Designing a nanobody against a bacteriocin immunity protein

The target is a bacteriocin immunity protein from Companilactobacillus: MDKNELMKLIDNAAQDENVKNDQGLFSALLLAYKNLDDGKEFRDVVRKLGGVISTYLMTHQYKAPNDLMVLAKAVQADDQKFWKGTGISHLFW

The starting nanobody, numbered sequentially along its chain, is the first reference: QVQLQESGGGLVQAGGSLRLSCAVSGILASMLIMYWYRQAPGKQRELVAIILPLGATGYADSAKGRFTISRDNTKNTVYLQMDNLKPEDTAVYYCNAERDGRSYWGQGTQVTVSS

Here is the predicted structure of the unmutated complex.
């Protein structure tokens, strides 16, 4: 997955009204988008974004809007080691 | 060369509406992160609204529910629709664009809301 693909997934997830209503998640999505556009290290952005998404899933009974789940799967596929440490990697195969 | 030109500001009564325009040249507006900022006299410039290339939008708390950012790709123009205006909305409004870590600014348009 390249940075342009990740940026599109972020943009799509950030359009969901439930995502927008979670200010912590929404702010993290916008920051990740801007950091990718600024040329920040791709893996660092993915790791931080994965942490925020993981927290959202755990605090919402592993329920999330479809576009957020698509983003979560892409982030998990990029860093399986991180997701195994959180205990939620089985949700994404 | 990327250029941004704001227009649509003016004097309006409280409760009224204005639509600001940001005409973009030199690049497709749909390729840019587009922002509206405002700066009141003696205050720091503050973010009002953001629109991402595929259409995600966000708003500052002071703008939420009253202001709407949008983009018309056929006119290569970004808008800020401002409804239910209050004297506290009086400021110079700027459009700002970002791409690949580069930032571009318009010169601003004055909005004055009288009571």
């Amino acid at each position: 997955m390249d940075k342009n693909e990740l940026m599109k997934l972020i943009d799509n997830a950030a359009q969901d009204e439930n995502v927008k209503n979670d200010q912590g998640l929404f702010s993290a999505l916008l920051l990740a988008y801007k950091n990718l556009d600024d040329g920040k290290e791709f893996r660092d952005v993915v790791r931080k974004l994965g942490g925020v998404i993981s927290t959202y899933l755990m605090t919402h009974q592993y329920k999330a809007p479809n576009d957020l789940m698509v983003l979560a799967k892409a982030v998990q596929a990029d860093d399986q080691k991180f997701w195994k440490g959180t205990g939620i990697s089985h949700l994404f195969w | 060369q990327v250029q941004l030109q704001e227009s649509g500001g003016g004097l309006v009564q409280a409760g009224g509406s204005l639509r600001l325009s940001c005409a973009v040249s030199g690049i497709l507006a749909s390729m840019l992160i587009m922002y509206w900022y405002r700066q009141a006299p003696g205050k720091q410039r503050e973010l009002v609204a953001i629109i991402l290339p595929l259409g995600a939008t966000g708003y500052a708390d002071s703008a939420k529910g009253r202001f709407t950012i949008s983009r018309d790709n056929t006119k290569n123009t970004v808008y800020l629709q401002m409804d239910n205006l209050k004297p506290e909305d009086t400021a110079v409004y700027y459009c700002n664009a970002e791409r690949d870590g580069r930032s571009y600014w318009g010169q601003g348009t004055q909005v004055t809301v009288s009571s």

All structures, and all verdicts on whether binding rises, falls or holds, are computed rather than measured.

Q: Briefly, what do I33V, L54I and E98Q do to binding?

A: They are predicted to impair it greatly. In the reference, binder Ile33 packs against target Tyr33 and Asp37, Leu54 against target Lys8 and Asp11, and Glu98 forms a salt bridge with target Lys34. The variant reshapes both packing side chains and removes that charge, and it cannot be placed reliably on the target.

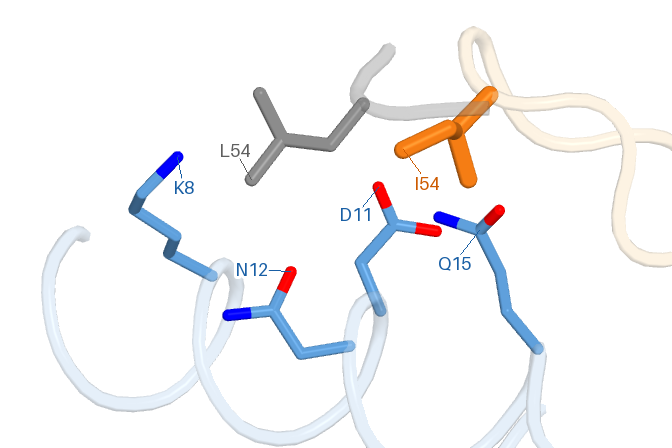
L54I beside target Lys8, Asp11, Asn12 and Gln15, with the old side chain gray, the new one orange and target residues blue. Each close-up shows one of several predicted models, with close polar atoms joined by dashes; some don't hold up in repeat predictions, and the text doesn't count them.

Q: Is the L54V, D100N variant predicted to bind more strongly?

A: No, it appears to bind more weakly. Valine shortens the binder's side chain beside target Lys8, while asparagine removes a negative charge near target Asp37. That should ease repulsion, but no dependable pose emerges to explain the loss.

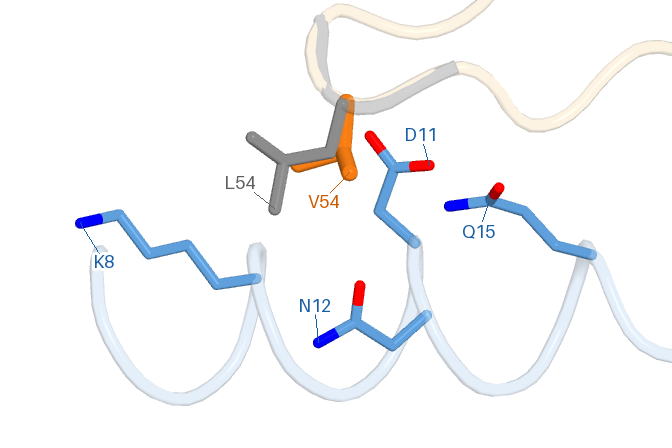
L54V with target Lys8, Asp11, Asn12 and Gln15.

Q: Do P53V and E98K weaken or strengthen the binder's grip?

A: They weaken it sharply in the prediction. Binder Pro53 rests on target Tyr33, and Glu98 pairs with target Lys34. Reversing the charge would break that pair in this reference, though the variant's position is too uncertain to confirm it.

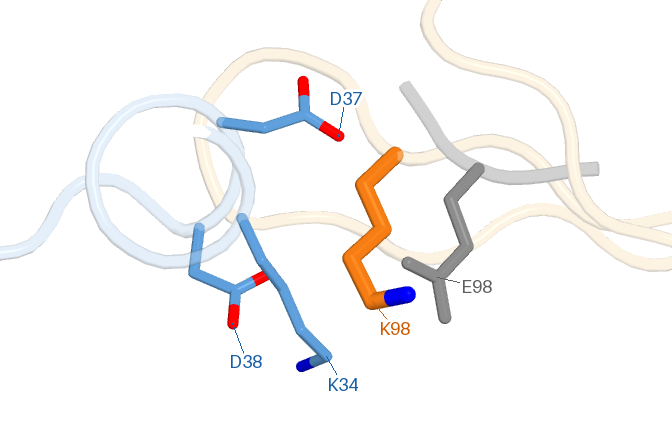
E98K with target Lys34, Asp37 and Asp38.

Q: Are Y35S, L52Y and G55H worth making?

A: Probably not, as binding is predicted to fall steeply. Binder Tyr35 and Gly55 only graze the target, but Leu52 sits against target Asp11, Leu30 and Tyr33. Rings at 52 and 55 may crowd the CDR2 loop, which could explain the lack of a settled pose.

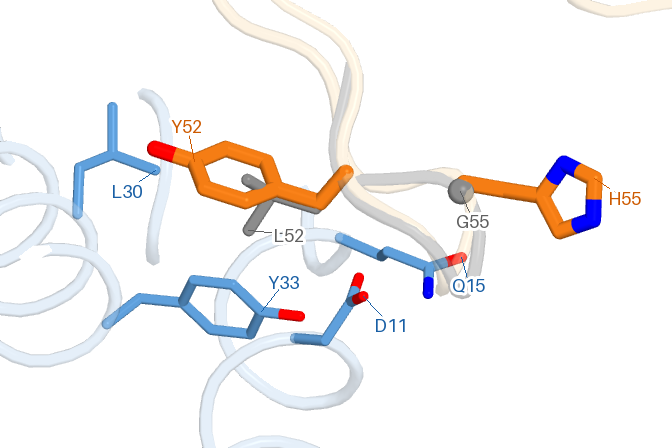
L52Y and G55H overlaid on the reference pose, with target Asp11, Gln15, Leu30 and Tyr33.

Q: What is the likely effect of I33L and G58D?

A: Likely a large loss in binding, with no trustworthy pose. Leucine shifts the branch of the binder side chain lying on target Tyr33. Aspartate at 58 brings a charge toward target Phe26, a nonpolar neighbour that probably suits it poorly.

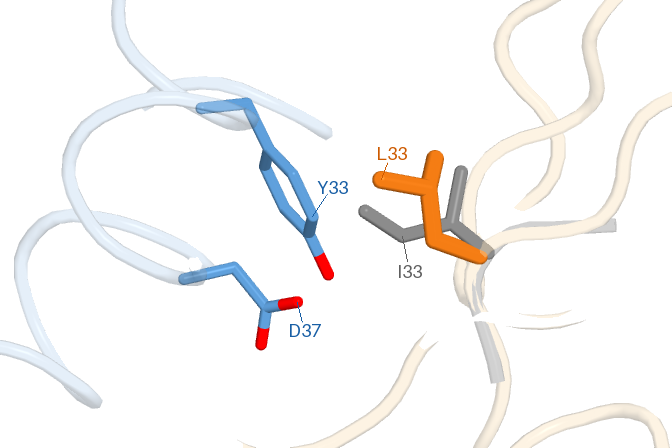
I33L with target Tyr33 and Asp37.

Q: In short, how do L52F and L54I affect binding?

A: They impair it severely in the model. Both binder leucines pack around target Asp11. Their replacements remain hydrophobic, yet the complex becomes uncertain, suggesting that shape matters here.

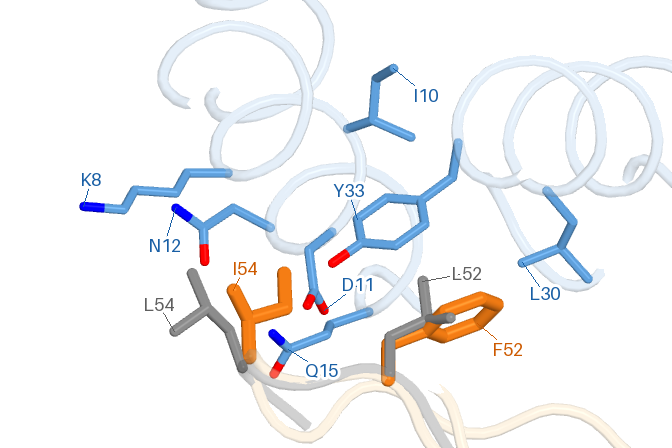
L52F and L54I overlaid on the reference pose, with target residues including Lys8, Asp11, Leu30 and Tyr33.

Q: Is the L28P, E98K variant expected to bind more strongly?

A: No, it appears weaker. Binder Leu28 has no lasting target contact, although proline could alter CDR1. Lys98 again forfeits the salt bridge to target Lys34, but without a reliable pose the two effects cannot be separated.

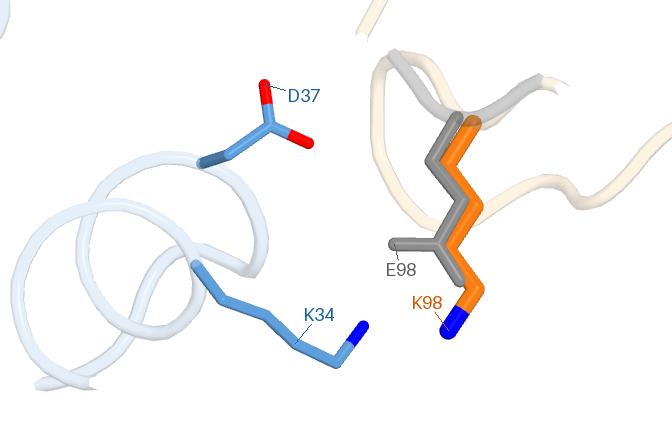
E98K overlaid on the reference pose, with target Lys34 and Asp37.

Q: Would P53V with L54I loosen or tighten the grip?

A: The pair is predicted to loosen it greatly. Binder Pro53 lies on target Tyr33, and the Leu54 backbone hydrogen-bonds to target Asp11 and Gln15. Two adjacent side chains that branch near the backbone might distort this stretch, and no clear binding mode is found.

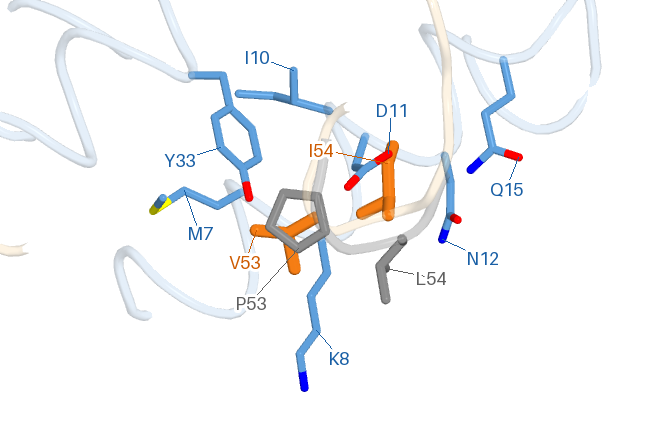
L54I and P53V overlaid on the reference pose, with target residues including Lys8, Asp11, Gln15 and Tyr33.

Q: Is it worth trying G58F and D100N?

A: Probably, yes. A large gain in binding is predicted, and this variant becomes the reference. Where binder Gly58 only brushed target Phe26, Phe58 packs against both Phe26 and Leu30, covering a nonpolar patch. Asn100 keeps the backbone hydrogen bond to target Asp37 without aspartate's repelling charge. Either substitution, or both, may be responsible.

Nearby, binder Ile50 replaces Leu52 against target Leu30, and binder Thr57 loses its hydrogen bond to target Lys20.

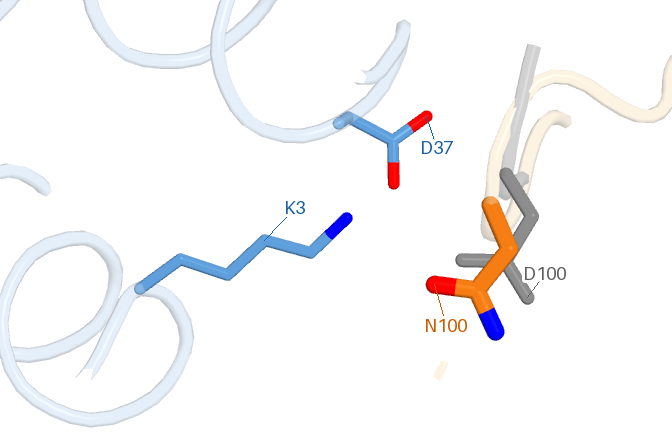
D100N with target Lys3 and Asp37.

Q: What is to be expected from L54V and E98K?

A: Likely a large loss in binding. In this reference, binder Glu98 no longer pairs with target Lys34 and lies near target Asp37 and Asp38, so lysine looks attractive. Valine trims the packing on target Lys8 and Asp11, but the variant has no credible pose and the cause stays open.

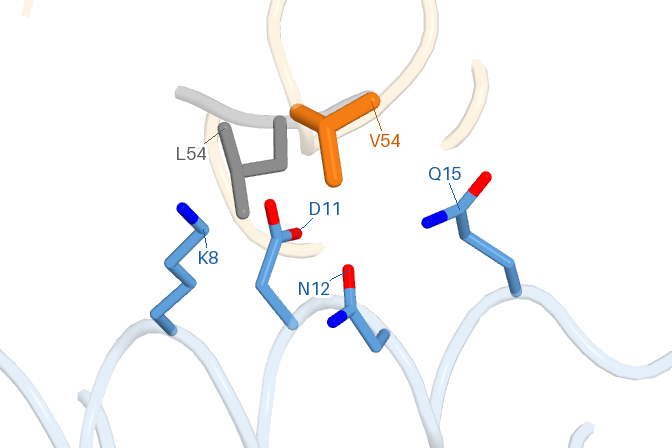
L54V beside target Lys8, Asp11, Asn12 and Gln15.

Q: Briefly, what about L54V and E98K together with S103G?

A: Predicted binding is badly impaired. Binder Ser103 makes no steady target contact, and swapping it for flexible glycine does not rescue the other two substitutions. Placement on the target remains uncertain.

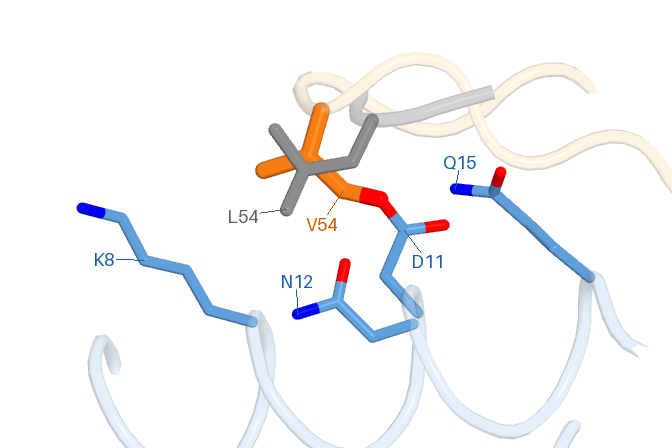
L54V in this variant, with target Lys8, Asp11, Asn12 and Gln15.

Q: Is the L32Y, P53V variant predicted to bind more strongly?

A: Yes, it appears stronger and becomes the reference. Binder residue 32 has no steady target contact before or after. Pro53 packed on target Tyr33, whereas the Val53 backbone hydrogen-bonds to target Asp11 and Tyr33. Valine has a backbone NH that proline lacks, which may help, although two earlier variants carrying P53V with other partners fared poorly.

CDR3 also shifts its contacts. Binder Arg99 gains a salt bridge with target Asp37 and a hydrogen bond to Asn4, binder Asn100 bonds to target Lys3, and binder Gly101 loses its bonds to Asp37.

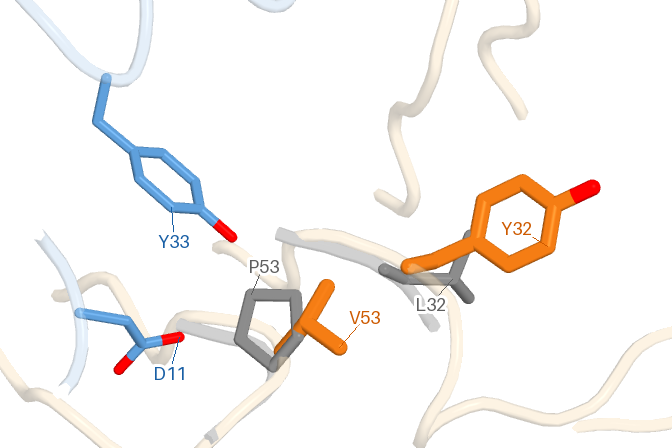
P53V and L32Y with target Asp11 and Tyr33.

Q: Do L52G and F58Y weaken or strengthen the grip?

A: They are expected to weaken it drastically, leaving no convincing pose. Glycine removes the binder's packing on target Asp11 and Tyr33. Tyrosine adds a polar hydroxyl to a ring now lying on target Ala14, Phe26 and Leu30. Either could be costly.

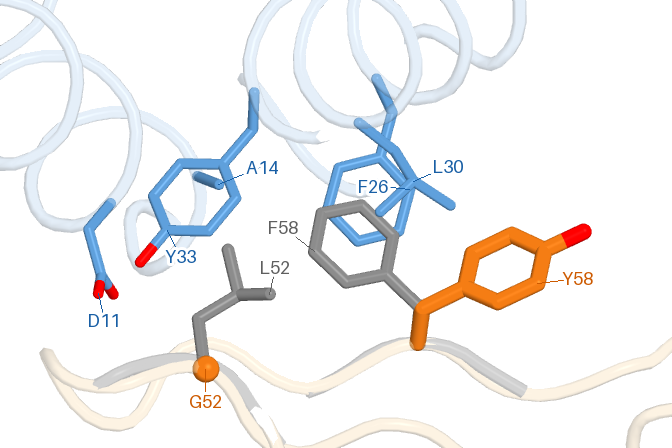
F58Y and L52G overlaid on the reference pose, with target Asp11, Ala14, Phe26, Leu30 and Tyr33.

Q: Are M31E, L54V and E98K worthwhile?

A: Probably, yes. Binding is predicted to rise, making this the reference. Binder Lys98 turns repulsion from target Asp38 into a salt bridge. Val54 keeps the packing on target Lys8 and Asp11 and the backbone bond to Asp11, but drops the one to Gln15. Neither Met31 nor Glu31 holds a steady target contact.

The same L54V, E98K pair lost ground on the previous reference, so its value seems to depend on M31E, L32Y or P53V being present.

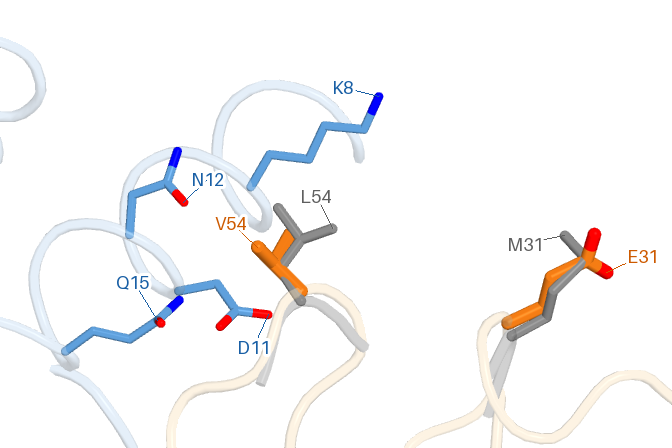
L54V and M31E with target Lys8, Asp11, Asn12 and Gln15.

Q: What are I50P, V53W and V54K likely to do?

A: Likely cause a large loss in binding, with no well-defined complex. Proline may disrupt the binder strand that presents Ile50 to target Leu30. Tryptophan adds bulk where binder Val53 bonds to target Asp11 and Tyr33, and Lys54 brings a positive charge near target Lys8.

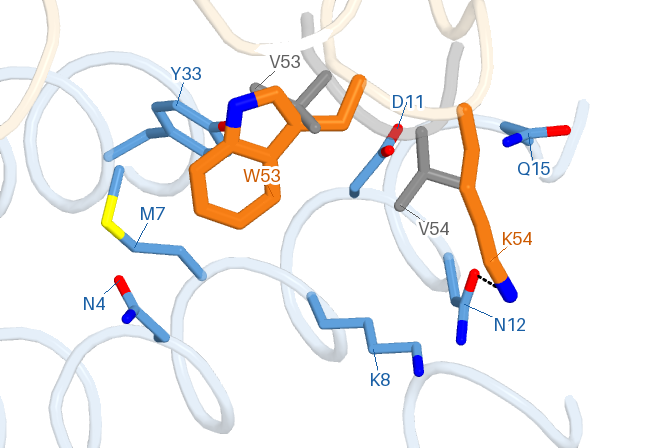
V54K and V53W with target residues including Lys8, Asp11 and Tyr33.

Q: In brief, how does binding respond to V54L, F58G and N100D?

A: It is predicted to suffer greatly, and the pose becomes doubtful. All three restore starting residues. The binder loses its ring on target Ala14, Phe26 and Leu30 and regains a negative charge near target Asp37. These seem likelier causes than Leu54, which earlier references accommodated.

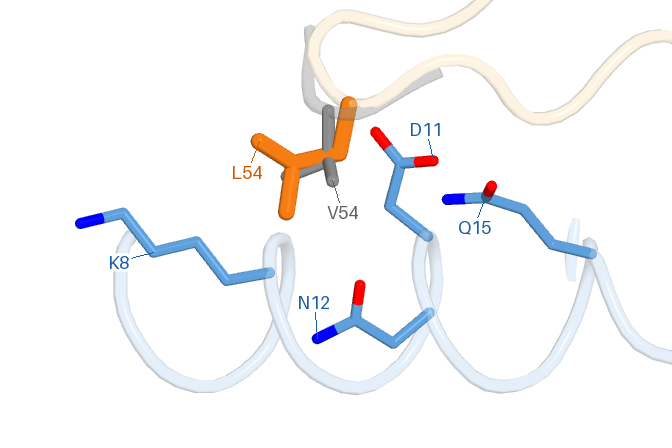
V54L with target Lys8, Asp11, Asn12 and Gln15.

Q: Is the G55H, T57I, G101R variant predicted to bind more strongly?

A: No, it appears far weaker and lacks a reliable pose. Binder Thr57 and Gly101 only skim target Phe26 and Asp37, respectively. Binder Gly55 bonds to target Asp11 through its backbone, perhaps in a conformation that histidine adopts less easily.

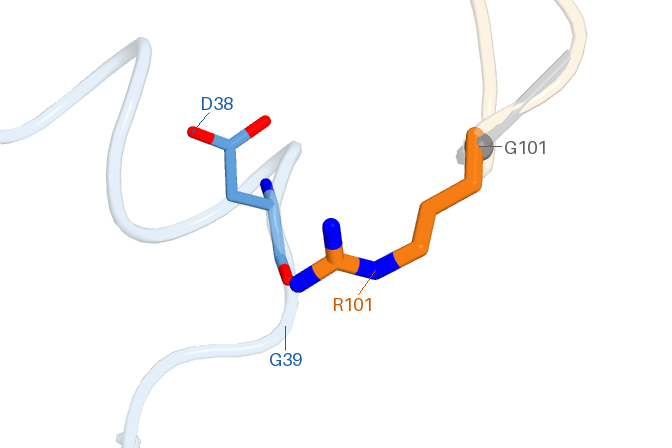
G101R overlaid on the reference pose, with target Asp38 and Gly39.

Q: Would G55Y, F58I and R99K weaken or strengthen the grip?

A: They weaken it markedly in the prediction, with no dependable placement. The binder loses its glycine beside target Asp11 and its flat ring on target Phe26. Lysine keeps the charge of Arg99 but may not reach both target Asn4 and Asp37. No single cause is isolated.

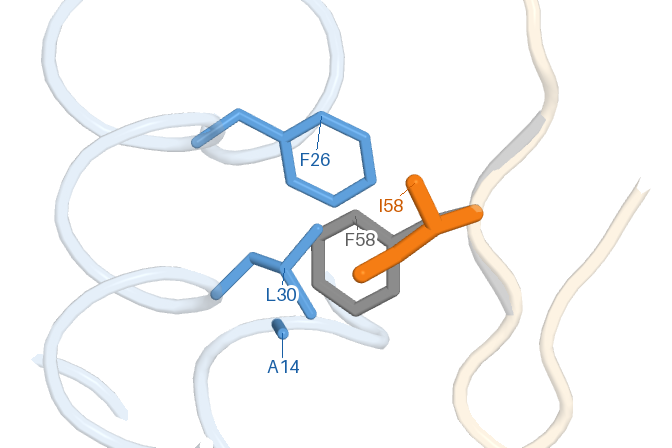
F58I overlaid on the reference pose, with target Ala14, Phe26 and Leu30.

The best design carries M31E, L32Y, P53V, L54V, G58F, E98K and D100N. It has a confidently modelled interface and is predicted to bind far better than the start.

Its sequence is: QVQLQESGGGLVQAGGSLRLSCAVSGILASEYIMYWYRQAPGKQRELVAIILVVGATFYADSAKGRFTISRDNTKNTVYLQMDNLKPEDTAVYYCNAKRNGRSYWGQGTQVTVSS

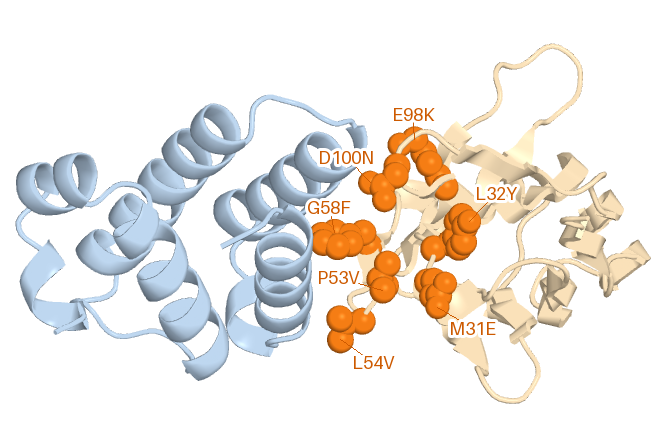
The final complex, with the target pale blue, the binder pale orange and side chains that differ from the start as orange spheres.

The predictions favor a binder whose backbone at 53 to 56 hydrogen-bonds to target Asp11, with compact residues there: Val53, Val54, Gly55 and Ala56. They favor phenylalanine at 58 over target Ala14, Phe26 and Leu30, supported by aliphatic Ile50 on target Leu30 and by Ile33 and Leu52 on target Tyr33. Facing target Asp37 and Asp38, they favor positive Lys98 and Arg99 with neutral Asn100, although Lys98 appears in an improved variant only alongside Glu31, Tyr32, Val53 and Val54.

They disfavor variants with rings at 52 or 55, isoleucine at 54, or a replacement for Phe58. Because substitutions always come in groups, these preferences describe combinations more securely than single residues.